# Side-chain changes in a minibinder designed against flagellar protein FlgN

The target is flagellar protein FlgN from unclassified Candidatus Tectomicrobia.

Target sequence: MEARERGNHLISDLIRRADEDAELFERLRALCQEEMGCLARPGLAGMDAVLAGKESLIRLIDARAAQAAPLWDRLWGGGGEEARKPELLERVEGIRRKIEEIQRLEAEIARAVAGRRKGARESVSSLGRLGQAMDAYRPARVYDPRFVDRKE

Starting binder sequence: MDEYEILERELRYARRFAAVLGALLTLIGAIRLLERIRDVAEERDVEDPEAFFARAREEIWDEVERRRRR

In silico complex, binder last:
């Protein structure tokens, strides 16, 4: 009886946490759009604050996911269930879609950063300095560490 | 203020952002996979559905943790 009641509160708690996380992902999405605006401005005005906000949010989201892992274990370990589980899974799917949207924005940001860095290097080179920049980096690879973008 | 430093900061943080988002998608995929495994176990009347599910859960969570550590 008590385990079943905790299972029912558990699903409600996971739904509440999912709704809170969805708000954090929306704030992260908005910062990504703001970052694209900063990348179009001379001097990258505002970019430091946006990056700090993104770092804070991603750390918070990561920590909250770690805190939620035991709750998912308990849900499946309880054998229980069910009347609100479809609502929970709908929220999880919504979060998946937000994360994929953020990944697309991050790929756009990566391309804009690469273009801005390339322009800065070309300005230094046109001043007669032919010294090799270190691998400026990597590339327009959708933040996949296994893919070296285009070689550089 | 140095534009070059700001862009270098973005590049350093971009890897972590991608890793965290990828790990979250892996976790969500695991959640969906476990729900499908439970449905299959019920549909097929497996002999010990809770033991079957518990083993799948343990293996899937181990994989999620390995991907977070990469």
């Amino acid at each position: 009886m008590e385990a079943r009641e905790r299972g029912n509160h558990l699903i409600s708690d996971l739904i509440r946490r999912a709704d809170e996380d969805a708000e954090l992902f929306e704030r992260l999405r908005a910062l990504c759009q703001e970052e694209m605006g900063c990348l179009a401005r001379p001097g990258l005005a505002g970019m430091d604050a946006v990056l700090a906000g993104k770092e804070s949010l991603i750390r918070l989201i990561d920590a909250r996911a770690a805190q939620a892992a035991p709750l998912w274990d308990r849900l499946w370990g309880g054998g229980g269930e069910e009347a609100r589980k479809p609502e929970l899974l709908e929220r999880v799917e919504g979060i998946r879609r937000k994360i994929e949207e953020i990944q697309r924005l991050e790929a756009e940001i990566a391309r804009a950063v690469a273009g801005r860095r390339k322009g800065a290097r070309e300005s230094v080179s046109s001043l007669g300095r032919l010294g090799q920049a270190m691998d400026a980096y990597r590339p327009a690879r959708v933040y996949d560490p296994r893919f070296v973008d285009r070689k550089e | 203020m140095d534009e070059y430093e700001i862009l270098e900061r973005e590049l350093r943080y971009a890897r972590r952002f991608a890793a965290v988002l990828g790990a979250l998608l892996t976790l969500i995929g695991a959640i969906r996979l476990l729900e499908r495994i439970r449905d299959v176990a019920e549909e097929r009347d497996v002999e010990d559905p809770e033991a079957f599910f518990a083993r799948a859960r343990e293996e899937i969570w181990d994989e999620v943790e390995r991907r977070r550590r990469r």

All structures and outcomes described here are computational predictions, not laboratory measurements.

(1) The I28Y/F53M variant outperforms the starting binder in silico and becomes the working design. In the binder's first helix, I28 touches target V92 and R96; tyrosine keeps both and also reaches F25, I95 and I99. In the second helix, M53 only grazes target W76, against which F53 rested. Fuller coverage of a hydrophobic patch by the tyrosine ring is a plausible explanation, although this variant does not separate the two changes.

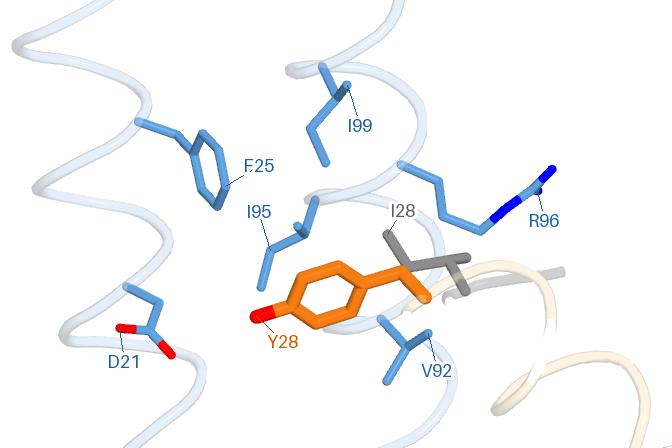
I28Y among target F25, V92, I95, R96 and I99, with the old side chain gray, the new one orange and target residues blue. These views use one predicted model apiece and draw its polar contacts as dashes; the text counts only contacts that most of the models share.

(2) With L21N/E35D, the binder underperforms the working design in silico. Binder L21 lies against target I99, I102 and Q103, whereas the polar asparagine retains only I99. Shortening binder E35 to aspartate preserves contact with target L89 but moves the salt bridge from K85 to R84. Either the lost nonpolar packing or the displaced charge pair could be responsible.

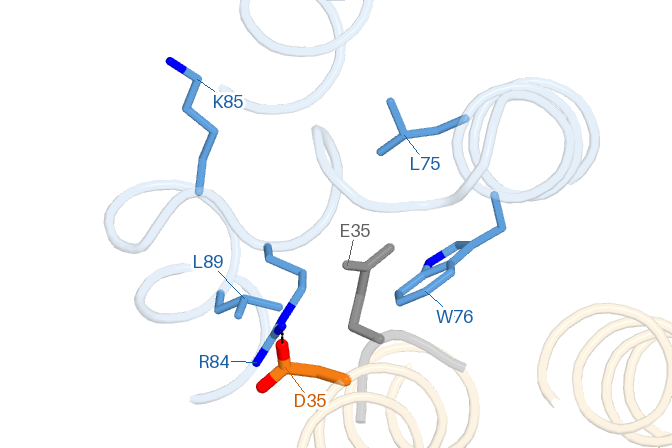
E35D beside target W76, R84, K85 and L89.

(3) I6M/L7I performs on a par with the working design in silico and is not kept. Near the binder's N terminus, methionine preserves the contacts of I6 with target L44 and M47 and adds D48. Isoleucine at position 7 holds target L44, V113 and R117 but gives up R116. This region appears to accept hydrophobic side chains of different shapes.

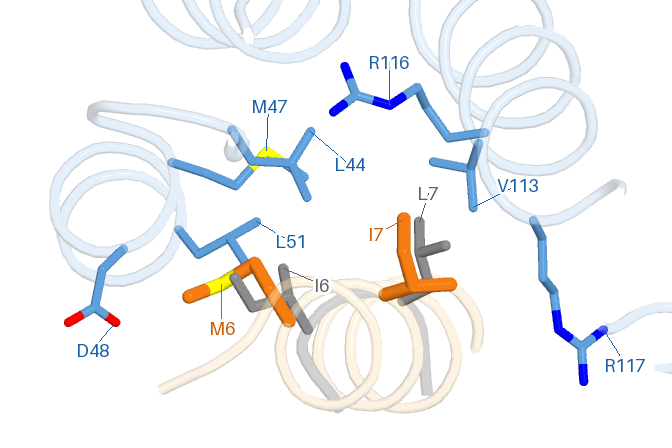
I6M and L7I with target L44, M47, D48, V113, R116 and R117.

(4) The next variant, L27Y/R32L, outperforms the working design in silico, and both changes are carried forward. Binder L27 scarcely reaches target A65, whereas tyrosine lies against A65 and W72, hydrogen bonding to W72 and to the A65 backbone. Binder R32 forms a salt bridge with target E93 but also sits near the positive R96; leucine instead nestles against target L89, V92 and E93. Both the added contacts and the relief of charge repulsion may contribute.

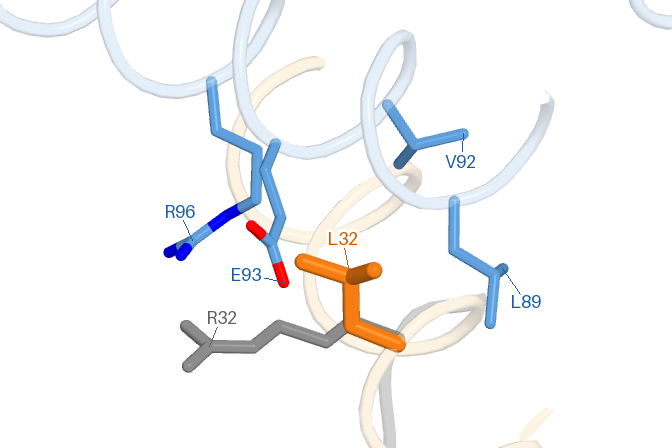
R32L next to target L89, V92, E93 and R96.

(5) E3D/M53F makes no appreciable difference in silico, so the working design stands. Aspartate at binder position 3 keeps the contact with target L44 and the salt bridge to R116. The restored F53 again rests on target W76, while binder Y27 loses its hydrogen bond to target W72. Position 53 seems to accept either residue, which suggests that I28Y was the more useful change in the first variant.

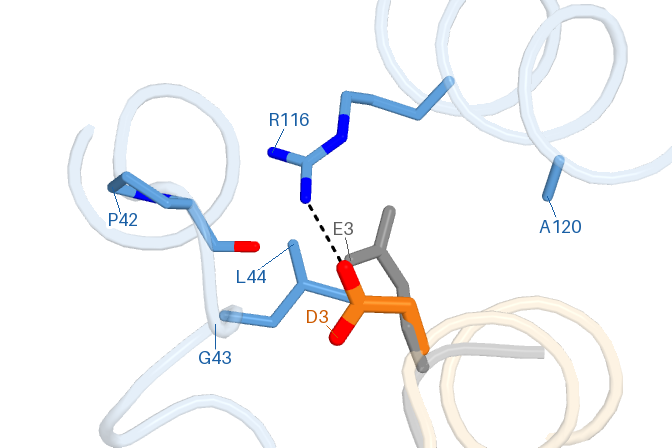
E3D near target G43, L44 and R116.

(6) In silico, R9L/Y13R is level with the working design, and it is set aside. Leucine at binder position 9 forfeits the salt bridge to target D48 and only brushes L51. Binder Y13 contacts target K54 and E55, whereas arginine lies against L51 instead. The original contacts may be dispensable, or the new one may compensate for them.

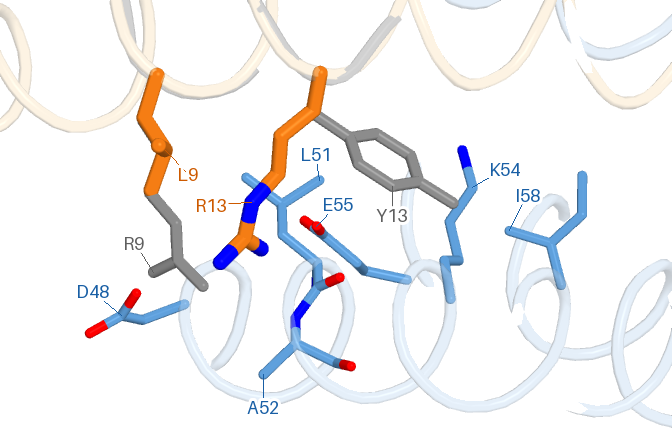
R9L and Y13R with target D48, L51, K54 and E55.

(7) L21N/W61V underperforms the working design in silico by a wide margin. Binder N21 again keeps target I99 while losing I102 and Q103. On the second helix, the broad indole of binder W61 spans target A69, W72 and W76, of which valine reaches only W76. Thinning the hydrophobic packing at two separate sites probably explains the large drop, but the share of each is unresolved.

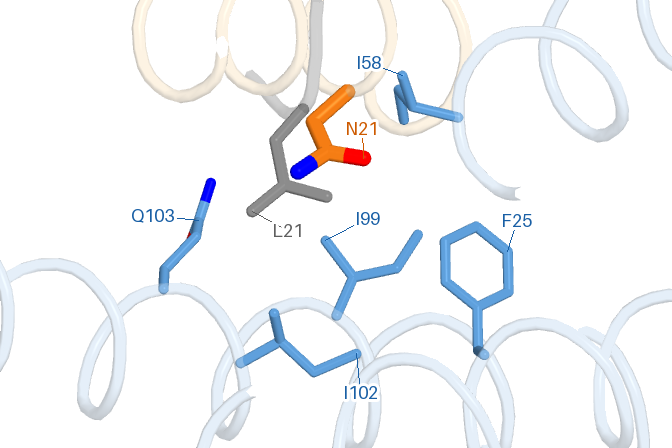
L21N facing target I58, I99, I102 and Q103.

(8) The variant carrying E3Q/W61Y underperforms in silico. Glutamine at binder position 3 exchanges the salt bridge with target R116 for hydrogen bonds to R116 and the P42 backbone, and touches G43 as well as L44. Tyrosine at position 61 makes only glancing contact with target W72, D73 and W76. Both replacements of the tryptophan thus accompany a decline, suggesting that its large ring matters, although the lost charge at position 3 may also count.

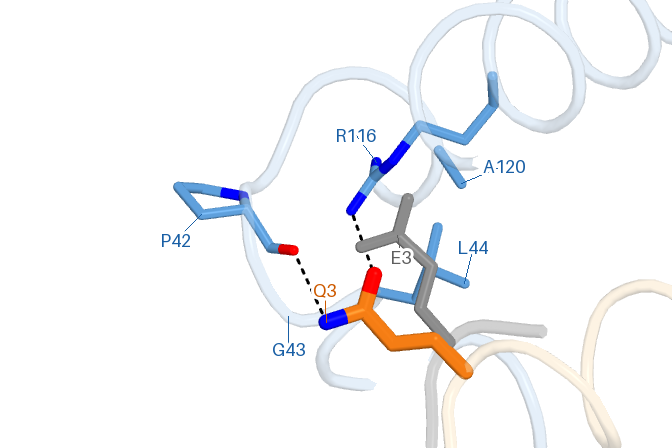
E3Q alongside target P42, G43, L44 and R116.

(9) V20I/L25I roughly matches the working design in silico and is not adopted. Binder position 20 still contacts target I58 and D62, and position 25 still contacts target R96, I99 and E100. These conservative changes preserve both nonpolar character and partners, which probably explains why they are tolerated.

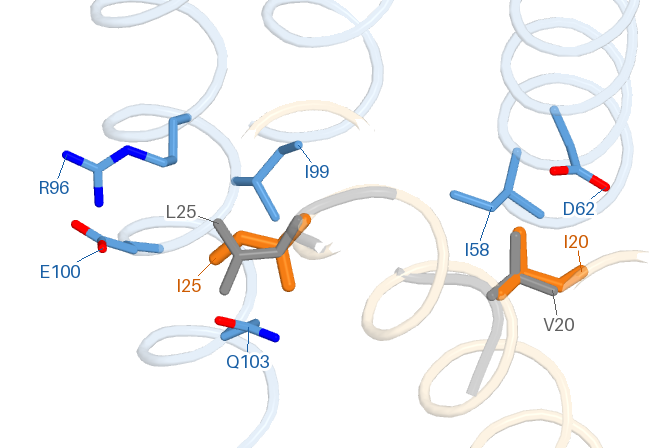
V20I and L25I with target I58, D62, R96, I99 and E100.

(10) After I31V/E35Q, performance in silico is essentially unchanged, and the working design is retained. The smaller valine at binder position 31 keeps target W72 and V92 but no longer reaches W76. Binder Q35 lies against target W76, K85 and L89, with a hydrogen bond to K85 in place of glutamate's salt bridge. A negative charge at position 35 therefore appears unnecessary when a long polar side chain remains.

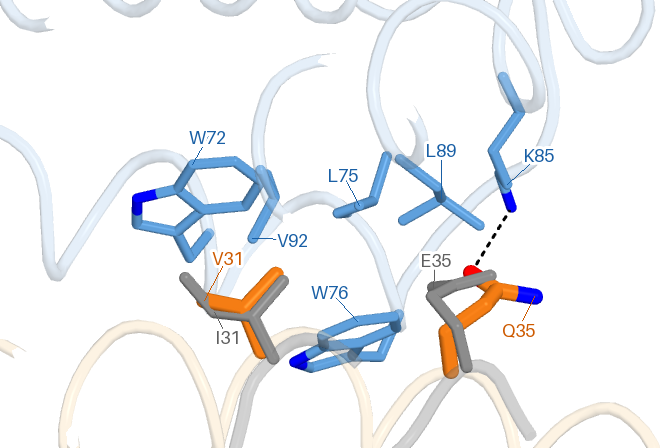
I31V and E35Q amid target W72, W76, K85, L89 and V92.

(11) F17D/L34R severely underperforms the working design in silico. Binder F17 is surrounded by target L28, K54, I58, I102 and E106; aspartate packs only against I58 and brings a negative charge close to E106. At binder position 34, where leucine touches target W76, arginine adds hydrogen bonds to the L75 and W76 backbones but approaches the positive K85. Losing the well-enclosed aromatic ring is likely the greater cost, though both changes introduce possible repulsion.

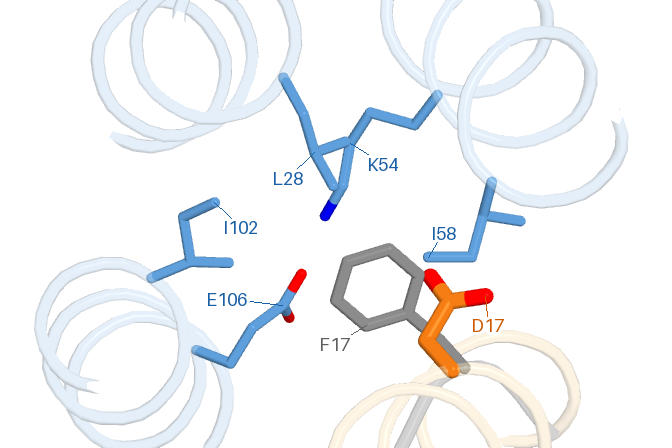
F17D among target L28, K54, I58, I102 and E106.

(12) Combining Y13G/L24A gives a binder that underperforms in silico. Glycine removes the contacts of binder Y13 with target K54 and E55. Binder L24 sits against target F25 and I61, whereas alanine only skims F25 and I99. Both changes remove packing surface, and glycine can also destabilize a helix, so this result alone does not identify the cause.

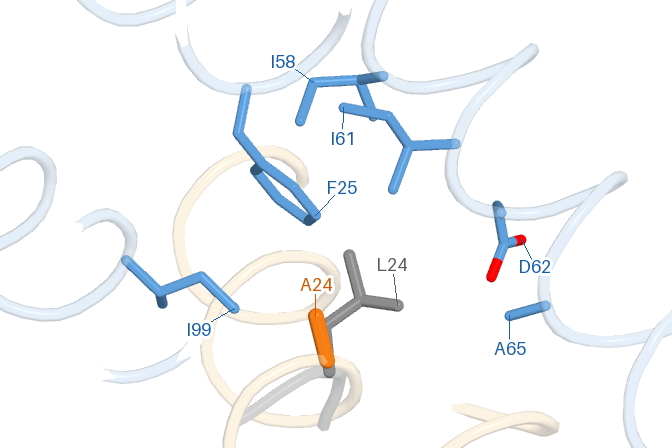
L24A opposite target F25, I58, I61 and I99.

(13) L24A/L25R also underperforms the working design in silico. Binder A24 touches target F25 but loses I61. Arginine at binder position 25 gains a salt bridge with target E100, yet gives up leucine's packing against R96 and I99 and places its charge near R96. The change shared with the preceding variant makes L24A a suspect, without excluding a cost from arginine.

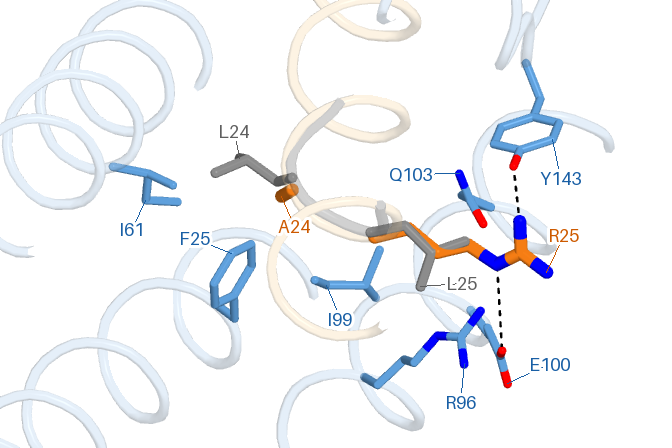
L24A and L25R with target F25, I61, R96, I99 and E100.

(14) L11A/E65A neither gains nor loses appreciably in silico and is not carried forward. Binder L11 contacts target V113 and R117, while alanine makes only marginal contact with R117. Binder E65, on the second helix, hardly reaches target A69, and its replacement has no consistent partner. Both side chains seem to contribute little to predicted binding.

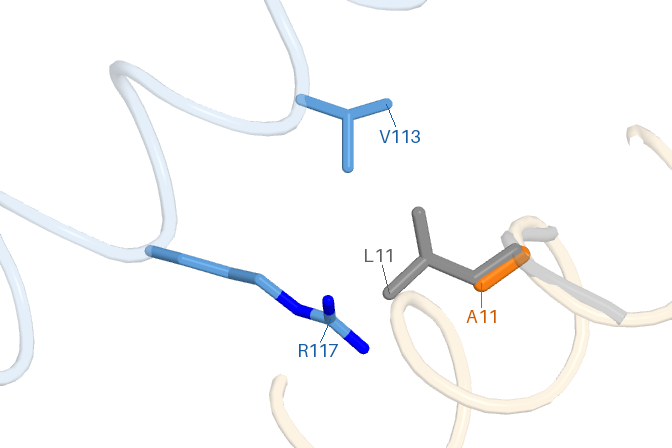
L11A beside target V113 and R117.

(15) In silico, the Y27L/Y28L variant underperforms the working design. Leucine at binder position 27 loses the packing and hydrogen bonds with target A65 and W72. At position 28, leucine keeps target V92, I95 and R96 but falls short of F25 and I99. The result supports the value of the tyrosines as a pair, presumably through their longer reach, without ranking one above the other.

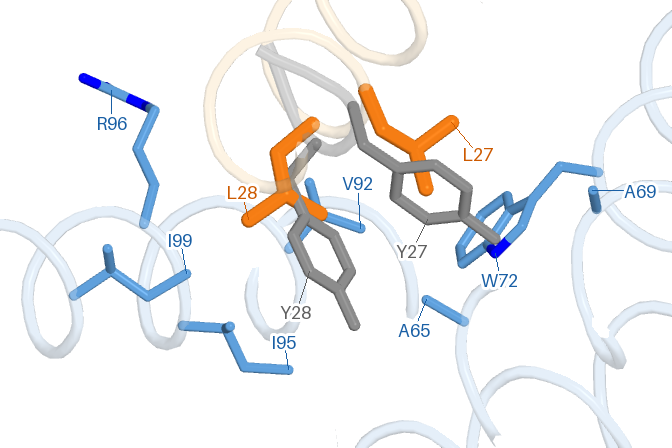
Y27L and Y28L with target A65, W72, V92, I95, R96 and I99.

(16) Y13G/L25R performs comparably to the working design in silico and does not replace it. Binder G13 again lacks a lasting target contact. Binder R25 loses leucine's contact with target R96, but here retains I99, pairs with E100 and hydrogen bonds to Q103. These changes are tolerated together, yet each underperforms alongside L24A, so truncating binder L24 is the likeliest cause of the declines in variants 12 and 13.

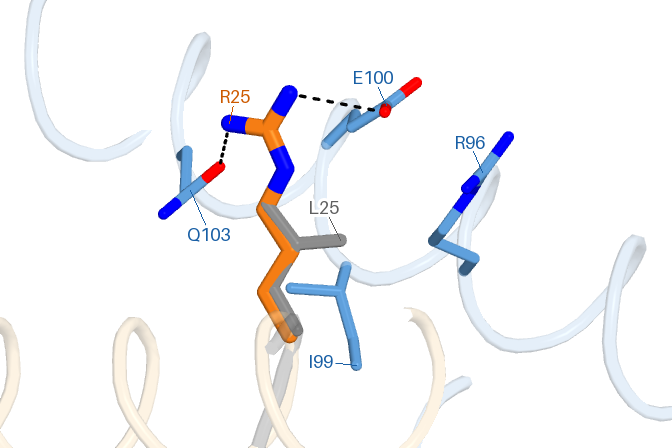
L25R near target R96, I99, E100 and Q103.

(17) With L25S/E35G, the design underperforms in silico. Serine at binder position 25 only brushes target R96, I99 and Q103, where leucine lay against R96, I99 and E100. Binder G35 offers a backbone hydrogen bond to target K85 but loses glutamate's side-chain interactions with W76, K85 and L89. Both positions have accepted larger substitutes, so lost bulk at one or both, or a less stable helix, may explain the result.

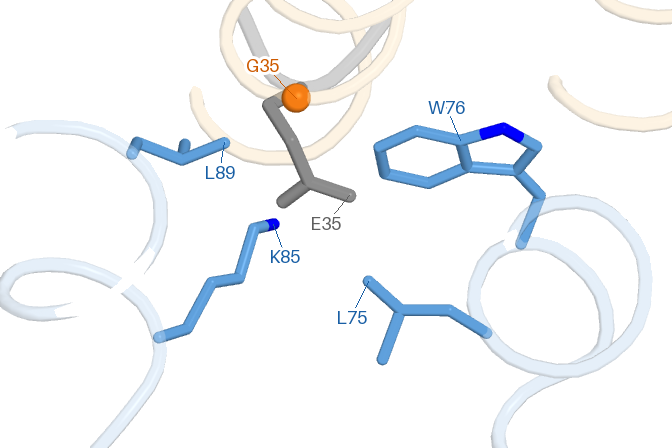
E35G next to target L75, W76, K85 and L89.

The best design overall is variant 4, which carries L27Y/I28Y/R32L/F53M relative to the start. It outperforms the starting binder in silico, and its interface is predicted with confidence.

Final binder sequence: MDEYEILERELRYARRFAAVLGALLTYYGAILLLERIRDVAEERDVEDPEAFMARAREEIWDEVERRRRR

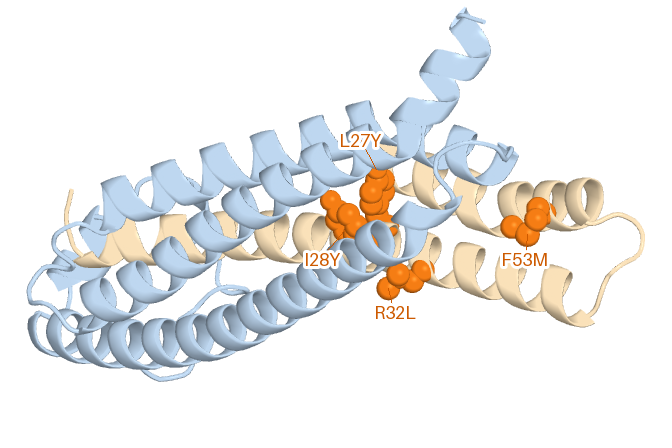
The final complex, with the target pale blue, the binder pale orange and the side chains changed by L27Y/I28Y/R32L/F53M as orange spheres.

The predictions favor a long helix that presents substantial nonpolar side chains to FlgN. Binder F17 sits among target L28, I58 and I102, binder L21 meets target I99 and I102, and binder L24 covers target F25 and I61. Farther along, the favored binder has Y27 against target A65 and W72, Y28 reaching target F25 and I99, and an uncharged L32 beside target L89 and V92. Its second helix places W61 against target W72 and W76. Since the changes came in pairs, these individual roles remain inferences.

The models allow more freedom at binder positions 6, 7, 9, 11, 13, 53 and 65, and accept conservative changes at 3, 20 and 31. Position 25 accommodates leucine, isoleucine or arginine, and position 35 glutamate or glutamine. The predictions argue against small or polar residues at 17, 21 and 24, especially an acid near target E106, and against shrinking W61, replacing both Y27 and Y28 with leucine, or cutting back positions 25 and 35 together.